Changing a nanobody against a Chlorobiales monooxygenase

The starting design is a nanobody modelled against a helix and adjoining loop of an antibiotic biosynthesis monooxygenase from Chlorobiales.

Target: MIIRLVKMSFQPQESTRFLSLYKQVHPKILSFPGCVSVELLHEVHDEHAYTTYSLWQNNDALEAYRQSDFFKATWTEVRKMLRSKTLAISYRKVEI

Starting nanobody: QVQLVESGGGLVQAGGSLRLSCAASGSTSDILRMGWYRQAPGKQRELVAAIRSDGAIFYADSVKGRFTLSRDNAKNTVYLQMNSLKPEDTAVYYCNVIADSQYWGQGTQVTVSS

Structure prediction before any mutation:
Amino acid sequence: MIIRLVKMSFQPQESTRFLSLYKQVHPKILSFPGCVSVELLHEVHDEHAYTTYSLWQNNDALEAYRQSDFFKATWTEVRKMLRSKTLAISYRKVEI
Amino acid sequence: QVQLVESGGGLVQAGGSLRLSCAASGSTSDILRMGWYRQAPGKQRELVAAIRSDGAIFYADSVKGRFTLSRDNAKNTVYLQMNSLKPEDTAVYYCNVIADSQYWGQGTQVTVSS
């Protein structure tokens, strides 16, 4: 199980446009092989910062999604809405 | 809007078989994926098996070789054939459909006695 967090900081005027785009693409992301769940988190102290929280069966499933034409097209649009560089990190849950 | 009708759960002895069914109706022209999740008491919900509209099938490692997912495209129905059932397969099984949104069935109990 791979946990993927992508923090995005948006230009103030673009936040609503991003939310509309996310609503359209969410089911398509979720439909990819090995995608377990996808959620959007709103940062408590930054009105224009959002994080996608996604779970993937394994790294190969996540990388297949990231290399897809669908991902590349979506990211081309999202990139235009950002005010700063994203932070994207993958994790494994520590079982202790 | 999509409506889901689940059936086929119940009580079975270890080593037995069950077949779950989920029929989707309503706005079904844009179904992207159909499948099954399960949740045991005190555990997180897990993806068990799913089939994409392009025919790609996913199975959780814990069920590979024992469970078979199939789809009747004409009826927008998926079937989960569960063979060689173990007590650890005991859970509520939820039909899941991805289309314009995510849709969930009400859940059906599967109980595997030792």
């Amino acid at each position: 199980m791979i946990i993927r967090l992508v923090k995005m900081s948006f230009q103030p005027q673009e936040s609503t446009r991003f939310l509309s785009l996310y609503k359209q693409v969410h089911p398509k992301i979720l439909s990819f092989p090995g995608c377990v769940s996808v959620e959007l988190l709103h940062e408590v102290h930054d009105e224009h910062a959002y994080t996608t929280y996604s779970l993937w069966q394994n790294n190969d499933a996540l990388e297949a999604y990231r290399q897809s034409d669908f991902f590349k097209a979506t990211w081309t649009e999202v990139r235009k809405m950002l005010r700063s560089k994203t932070l994207a990190i993958s994790y494994r849950k520590v079982e202790i | 809007q999509v409506q889901l009708v689940e059936s086929g759960g119940g009580l079975v002895q270890a080593g037995g078989s069950l077949r779950l069914s989920c029929a989707a109706s309503g706005s079904t022209s844009d179904i992207l994926r159909m499948g099954w999740y399960r949740q045991a008491p005190g555990k997180q919900r897990e993806l068990v098996a799913a089939i994409r509209s392009d025919g790609a099938i996913f199975y959780a490692d814990s069920v590979k070789g024992r469970f078979t997912l199939s789809r009747d495209n004409a009826k927008n129905t998926v079937y989960l054939q569960m063979n060689s059932l173990k007590p650890e397969d005991t859970a509520v099984y939820y039909c899941n459909v991805i289309a314009d949104s995510q849709y969930w069935g009400q859940g059906t109990q599967v109980t595997v006695s030792s």

Numbering is sequential along each chain, with no antibody scheme, and residues are the binder's unless marked as the target's. All structures and outcomes here are model predictions, untested by experiment.

L32 (CDR1), I98 and Q102 (both CDR3) lie against the target helix that carries P27, K28, L30 and S31. In CDR2, R52 touches target P33, and F58 touches target G34 and Q57. Hydrogen bonds reach the target backbone from R33 (to L30 and C35), R52 (to S31) and framework Y37 (to V36). This design is the first running best.

1. If we introduce R52Y+I57T, does predicted binding go down? Yes, it drops. Y52 gives up arginine's hydrogen bond to target S31, lies along target S31 to P33 and bonds to target C35's backbone. T57 only grazes target Q57. The binder shifts, costing L32 its contacts with target P27 and K28, and R33 its bond to target L30. Neither change is kept.

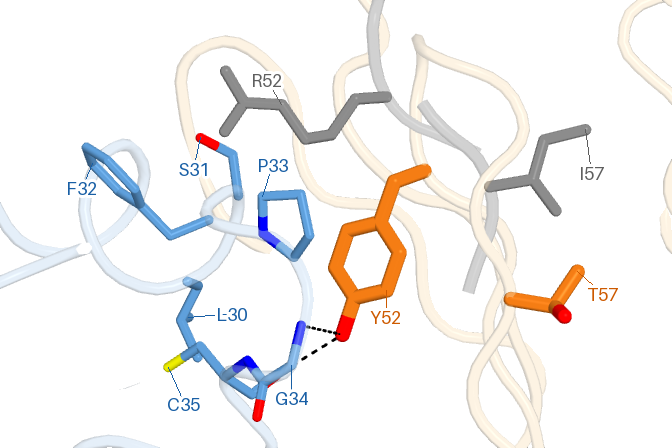
R52Y+I57T near target L30 to C35, with old side chains gray, new ones orange and target residues blue. Throughout, dashed lines are the polar contacts of just the one model drawn; the text goes by what most predictions agree on, which may be fewer bonds.

2. Compared with the running best, does R52Y+Q102E improve predicted binding? No, it declines sharply. The model cannot place this variant reliably, so it is unclear what replaces R52's bond to target S31 or Q102's contact with target L30. The starting design stays.

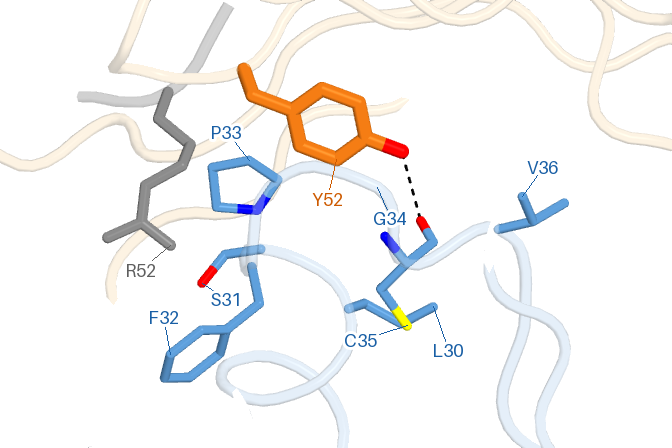
R52Y beside target L30 to V36.

3. Any predicted binding penalty from R52Y+I98P+Q102E? None; it's a bonus. P98 keeps isoleucine's contacts with target P27 and L30 and adds a backbone hydrogen bond to target S31. In a shifted pose, Y52 covers target F32 to G34 and bonds to target C35's backbone, while E102 brushes target H26 and L30. D54 gains target P33 and F58 gains target V36, though L32 leaves target P27 and K28 and Y37 loses its bond. Only I98P separates this from trial 2, so proline makes the difference in this setting, perhaps by stiffening CDR3. All three changes enter the running best.

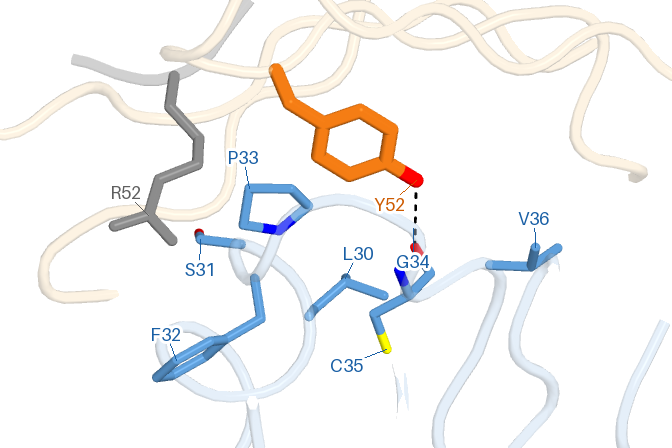
R52Y with target L30 to V36.

4. What does L32T+F58M do to the modelled strength of the complex? It weakens it greatly, leaving no dependable pose. L32 had rested on target S31, and F58 on target M1, V36 and Q57. Flexible methionine may fill that patch less well than a flat ring, but threonine could equally be responsible. Both are discarded.

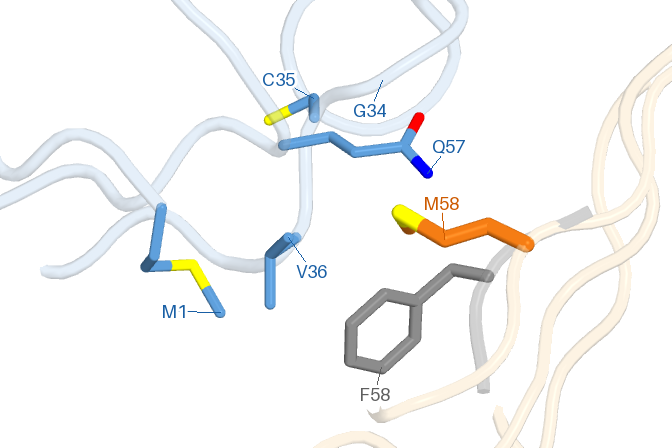
F58M among target M1, V36 and Q57.

5. In what direction, if any, would L32T+A99W move predicted binding? Steeply downward, with no trustworthy pose. A99 in CDR3 only skims target P27, and tryptophan adds much bulk there. L32T's recurrence casts suspicion on shortening the side chain against target S31, without proving it. Neither is retained.

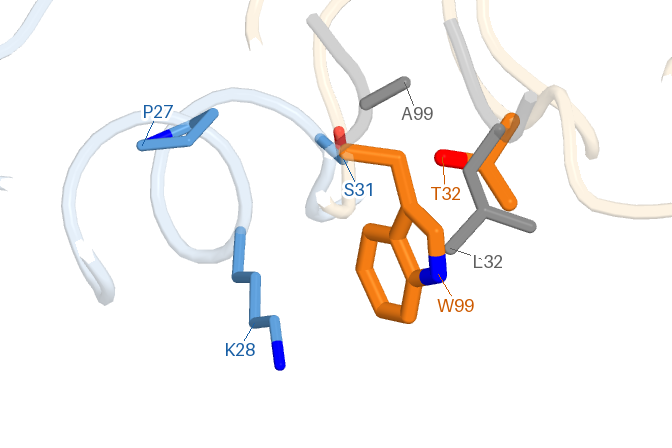
L32T+A99W near target P27, K28 and S31.

6. Does expected binding fall if we make I57S+A99I? No, it rises. Where I57 grazed target Q57, S57 hydrogen-bonds to it through the backbone. I99 only skims target P27 and K28, and E102 gains a hydrogen bond to target H26. The smaller serine may let CDR2 settle closer, although neither change is isolated. Both join the running best.

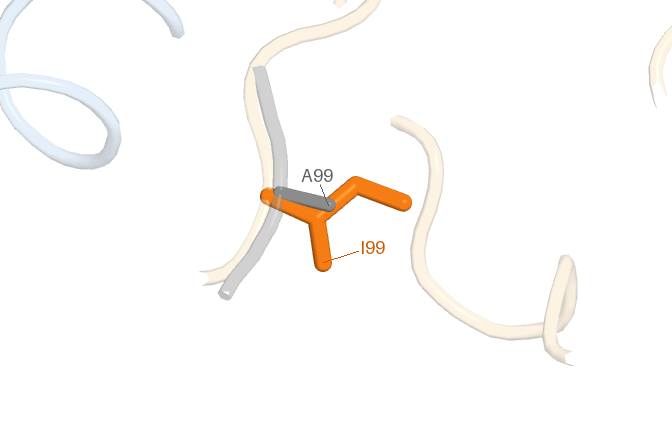
A99I, with no target residue near enough to be drawn.

7. Is L32I+I99V predicted to bind better than the running best? No, far worse, and its placement is uncertain. L32 had touched target S31, while I99 hardly met the target, so the contacts explain little. Isoleucine, like threonine, branches close to the backbone, which may suit position 32 poorly. The pair is dropped.

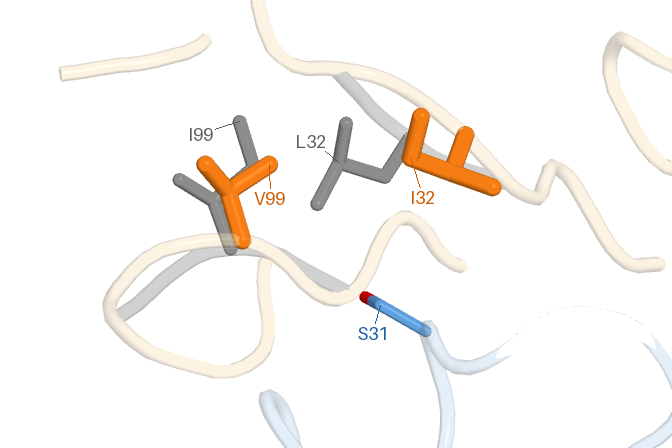
L32I+I99V with target S31.

8. Does Y52R+P98I carry a predicted penalty? Yes, a heavy one. R52 touches target S31 and P33 but lacks tyrosine's bond to target C35. I98 still meets the helix, without proline's backbone bond to target S31. The binder shifts: L32 regains target P27 and K28, while R33 loses its contact with target L30 and its bond to target V36. Y52 and P98 stay.

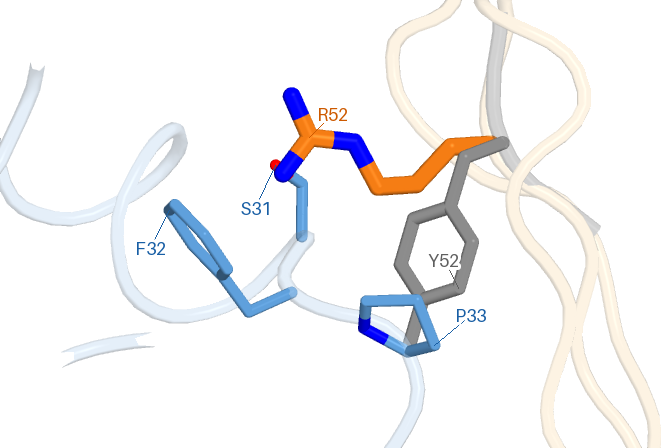
Y52R near target S31, F32 and P33, with the old binder laid onto the new pose.

9. What does Y52A+I99L do to the complex's computed strength? It weakens it severely, and no reliable pose emerges. Alanine can neither cover target F32 to G34 nor reach target C35's backbone. That seems a likelier cause than the swap at peripheral position 99, but the two are not separated. Neither is kept.

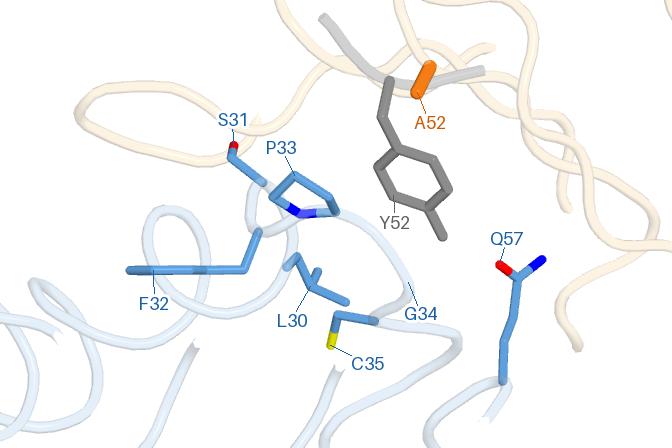
Y52A beside target L30 to C35 and Q57.

10. Which way, if any, does S57N+P98A move predicted binding? Far downward, without a credible pose. S57 had bonded to target Q57 and P98 to target S31, both through the backbone. Those atoms remain, so the trouble may lie in loop shape or in losing proline's packing against target P27 and L30. The running best stands.

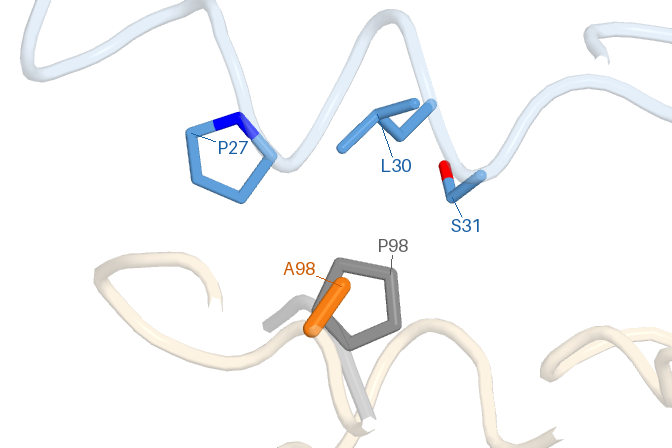
P98A near target P27, L30 and S31.

11. If we introduce Y52L+F58W+E102H, does modelled binding go down? Yes, drastically, and the model settles on no clear pose. Leucine lacks the hydroxyl to bond with target C35, tryptophan may crowd target M1, V36 and Q57, and histidine replaces the acidic partner of target H26. Any could be responsible, and all are discarded.

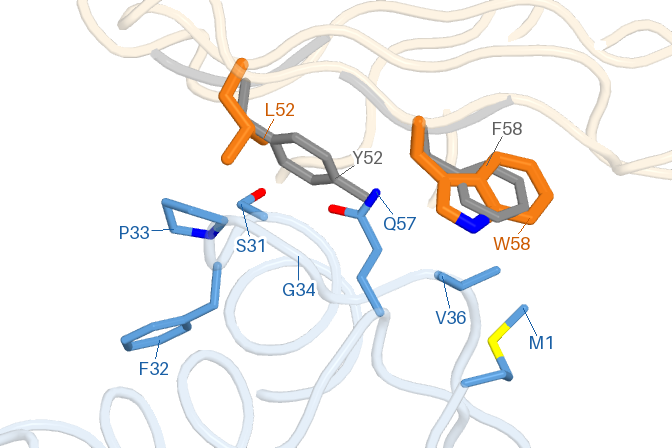
Y52L+F58W near target M1, S31 to G34, V36 and Q57, with the variant laid onto the earlier design's pose.

12. Against the running best, does Y52R+S57I+P98I improve predicted binding? No, it declines greatly. R52 bonds to target S31 instead of C35, I57 loses hold of target Q57, and I98 lacks the bond to target S31. The pose moves, restoring the starting contacts of L32 and Y37, but R33 loses its target V36 bond and D54 leaves target P33. As in trial 8, L32's wider reach seems not to compensate. Nothing is carried forward.

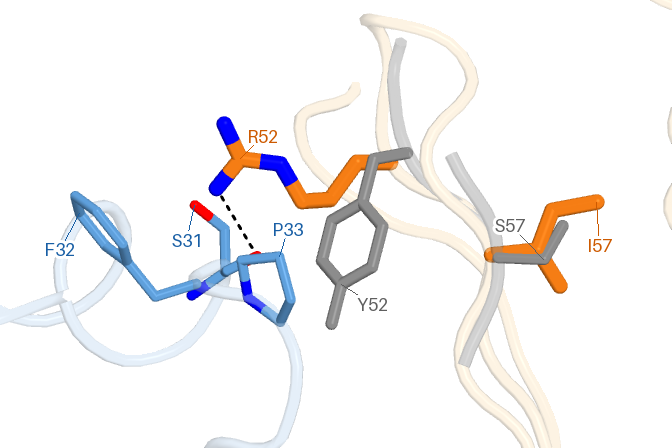
Y52R+S57I near target S31, F32 and P33, with the old binder laid onto the new pose.

13. Any expected penalty from L32I+R33P+Y52S? Yes, a large one, with no dependable pose. Proline cannot supply R33's hydrogen bonds to the backbone of target L30, C35 and V36, and serine cannot span the loop as Y52 does. With L32 also altered beside target S31, the blame cannot be divided. None is kept.

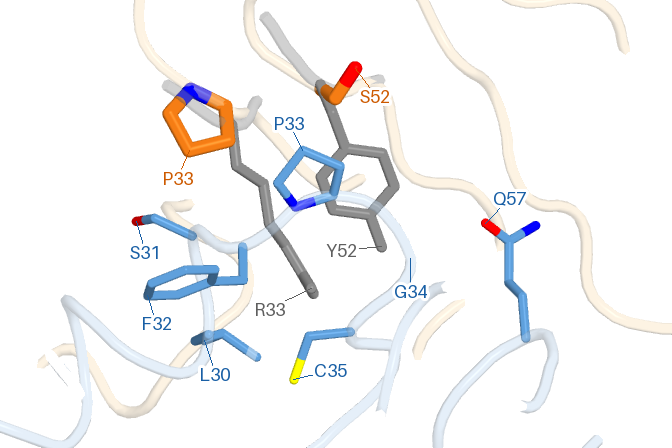
R33P+Y52S near target L30 to C35 and Q57, with the variant laid onto the earlier design's pose.

14. What does A56S+S101R do to the predicted strength of the complex? It strengthens it. S56 in CDR2 brushes target P33, where alanine made no lasting contact, and R101 in CDR3 grazes target P27 as serine did. Y52 adds packing against target C35. These small differences do not clearly explain the gain. Both changes enter the running best.

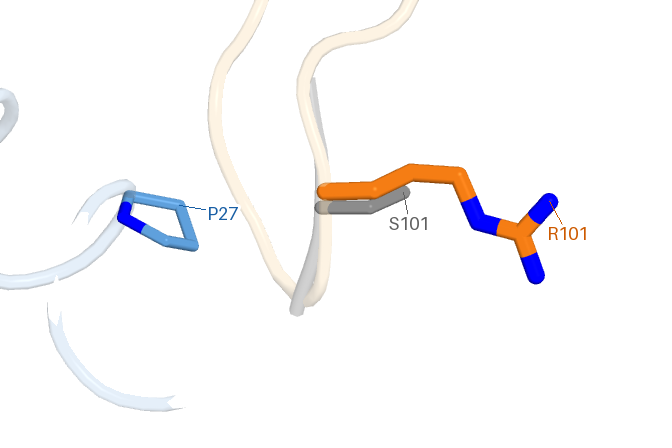
S101R beside target P27.

15. In what direction would D100E+E102R move computed binding? Downward. E100 skims target K23 and P27 just as aspartate did. R102 rests on target H26 and L30 but loses glutamate's hydrogen bond to H26, and L32 slips off target S31. The histidine may prefer an acceptor to a positive donor, though D100E could contribute. Both are dropped.

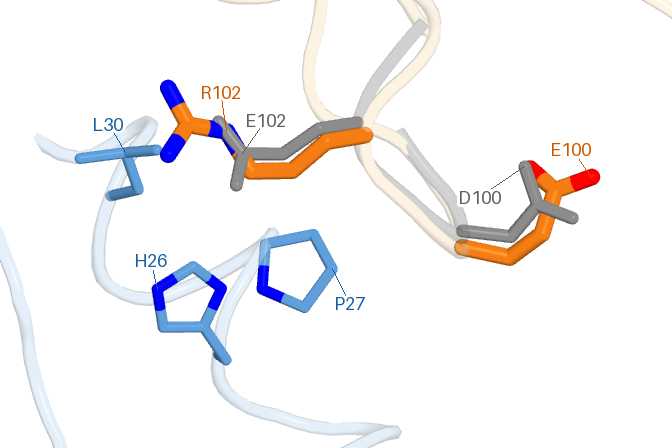
D100E+E102R near target H26, P27 and L30.

16. Does predicted binding fall with F58N+E102W? Yes, steeply, and no convincing pose remains. Asparagine offers little nonpolar surface to target M1 and V36, and tryptophan cannot accept a hydrogen bond from target H26 as glutamate can. Either loss could matter, and neither change is kept.

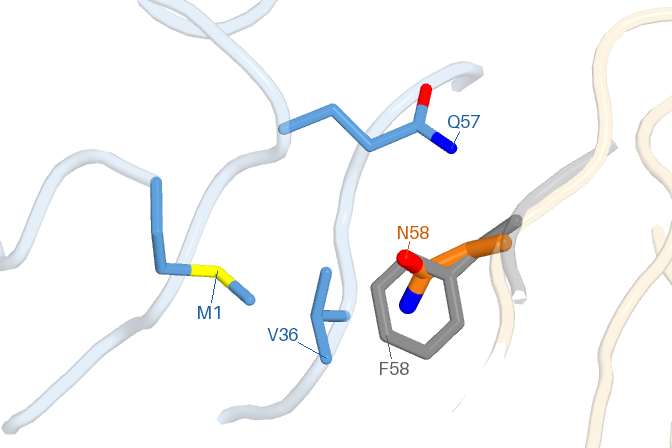
F58N among target M1, V36 and Q57.

The overall best comes from trial 14 and carries R52Y+A56S+I57S+I98P+A99I+S101R+Q102E. It is predicted to bind far better than the starting design, with a confidently modelled interface.

Final nanobody: QVQLVESGGGLVQAGGSLRLSCAASGSTSDILRMGWYRQAPGKQRELVAAIYSDGSSFYADSVKGRFTLSRDNAKNTVYLQMNSLKPEDTAVYYCNVPIDREYWGQGTQVTVSS

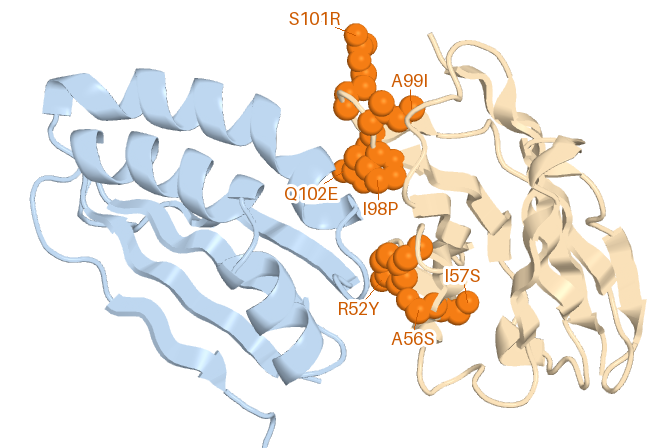
The final complex, with the target pale blue, the binder pale orange and side chains that differ from the start as orange spheres.

The predictions favor a binder that covers the target's helix and loop while hydrogen-bonding to their exposed backbone. R33 supplies a long donor side chain to target L30, C35 and V36. Y52 lays a ring over target F32 to C35 and bonds to C35, but appears in improved designs only alongside P98, whose compact ring meets target P27 and L30. Around this core, the models favor leucine at 32 against target S31, small serine at 57 beside target Q57, phenylalanine at 58 against target M1 and V36, and glutamate at 102 for target H26. D54 and framework L47 add packing on target P33 and V36, respectively.

The predictions argue against threonine or isoleucine at 32, proline at 33, and replacing Y52, F58, P98 or E102 once they are in place. Because changes came in groups, these cautions apply most firmly to the combinations tried.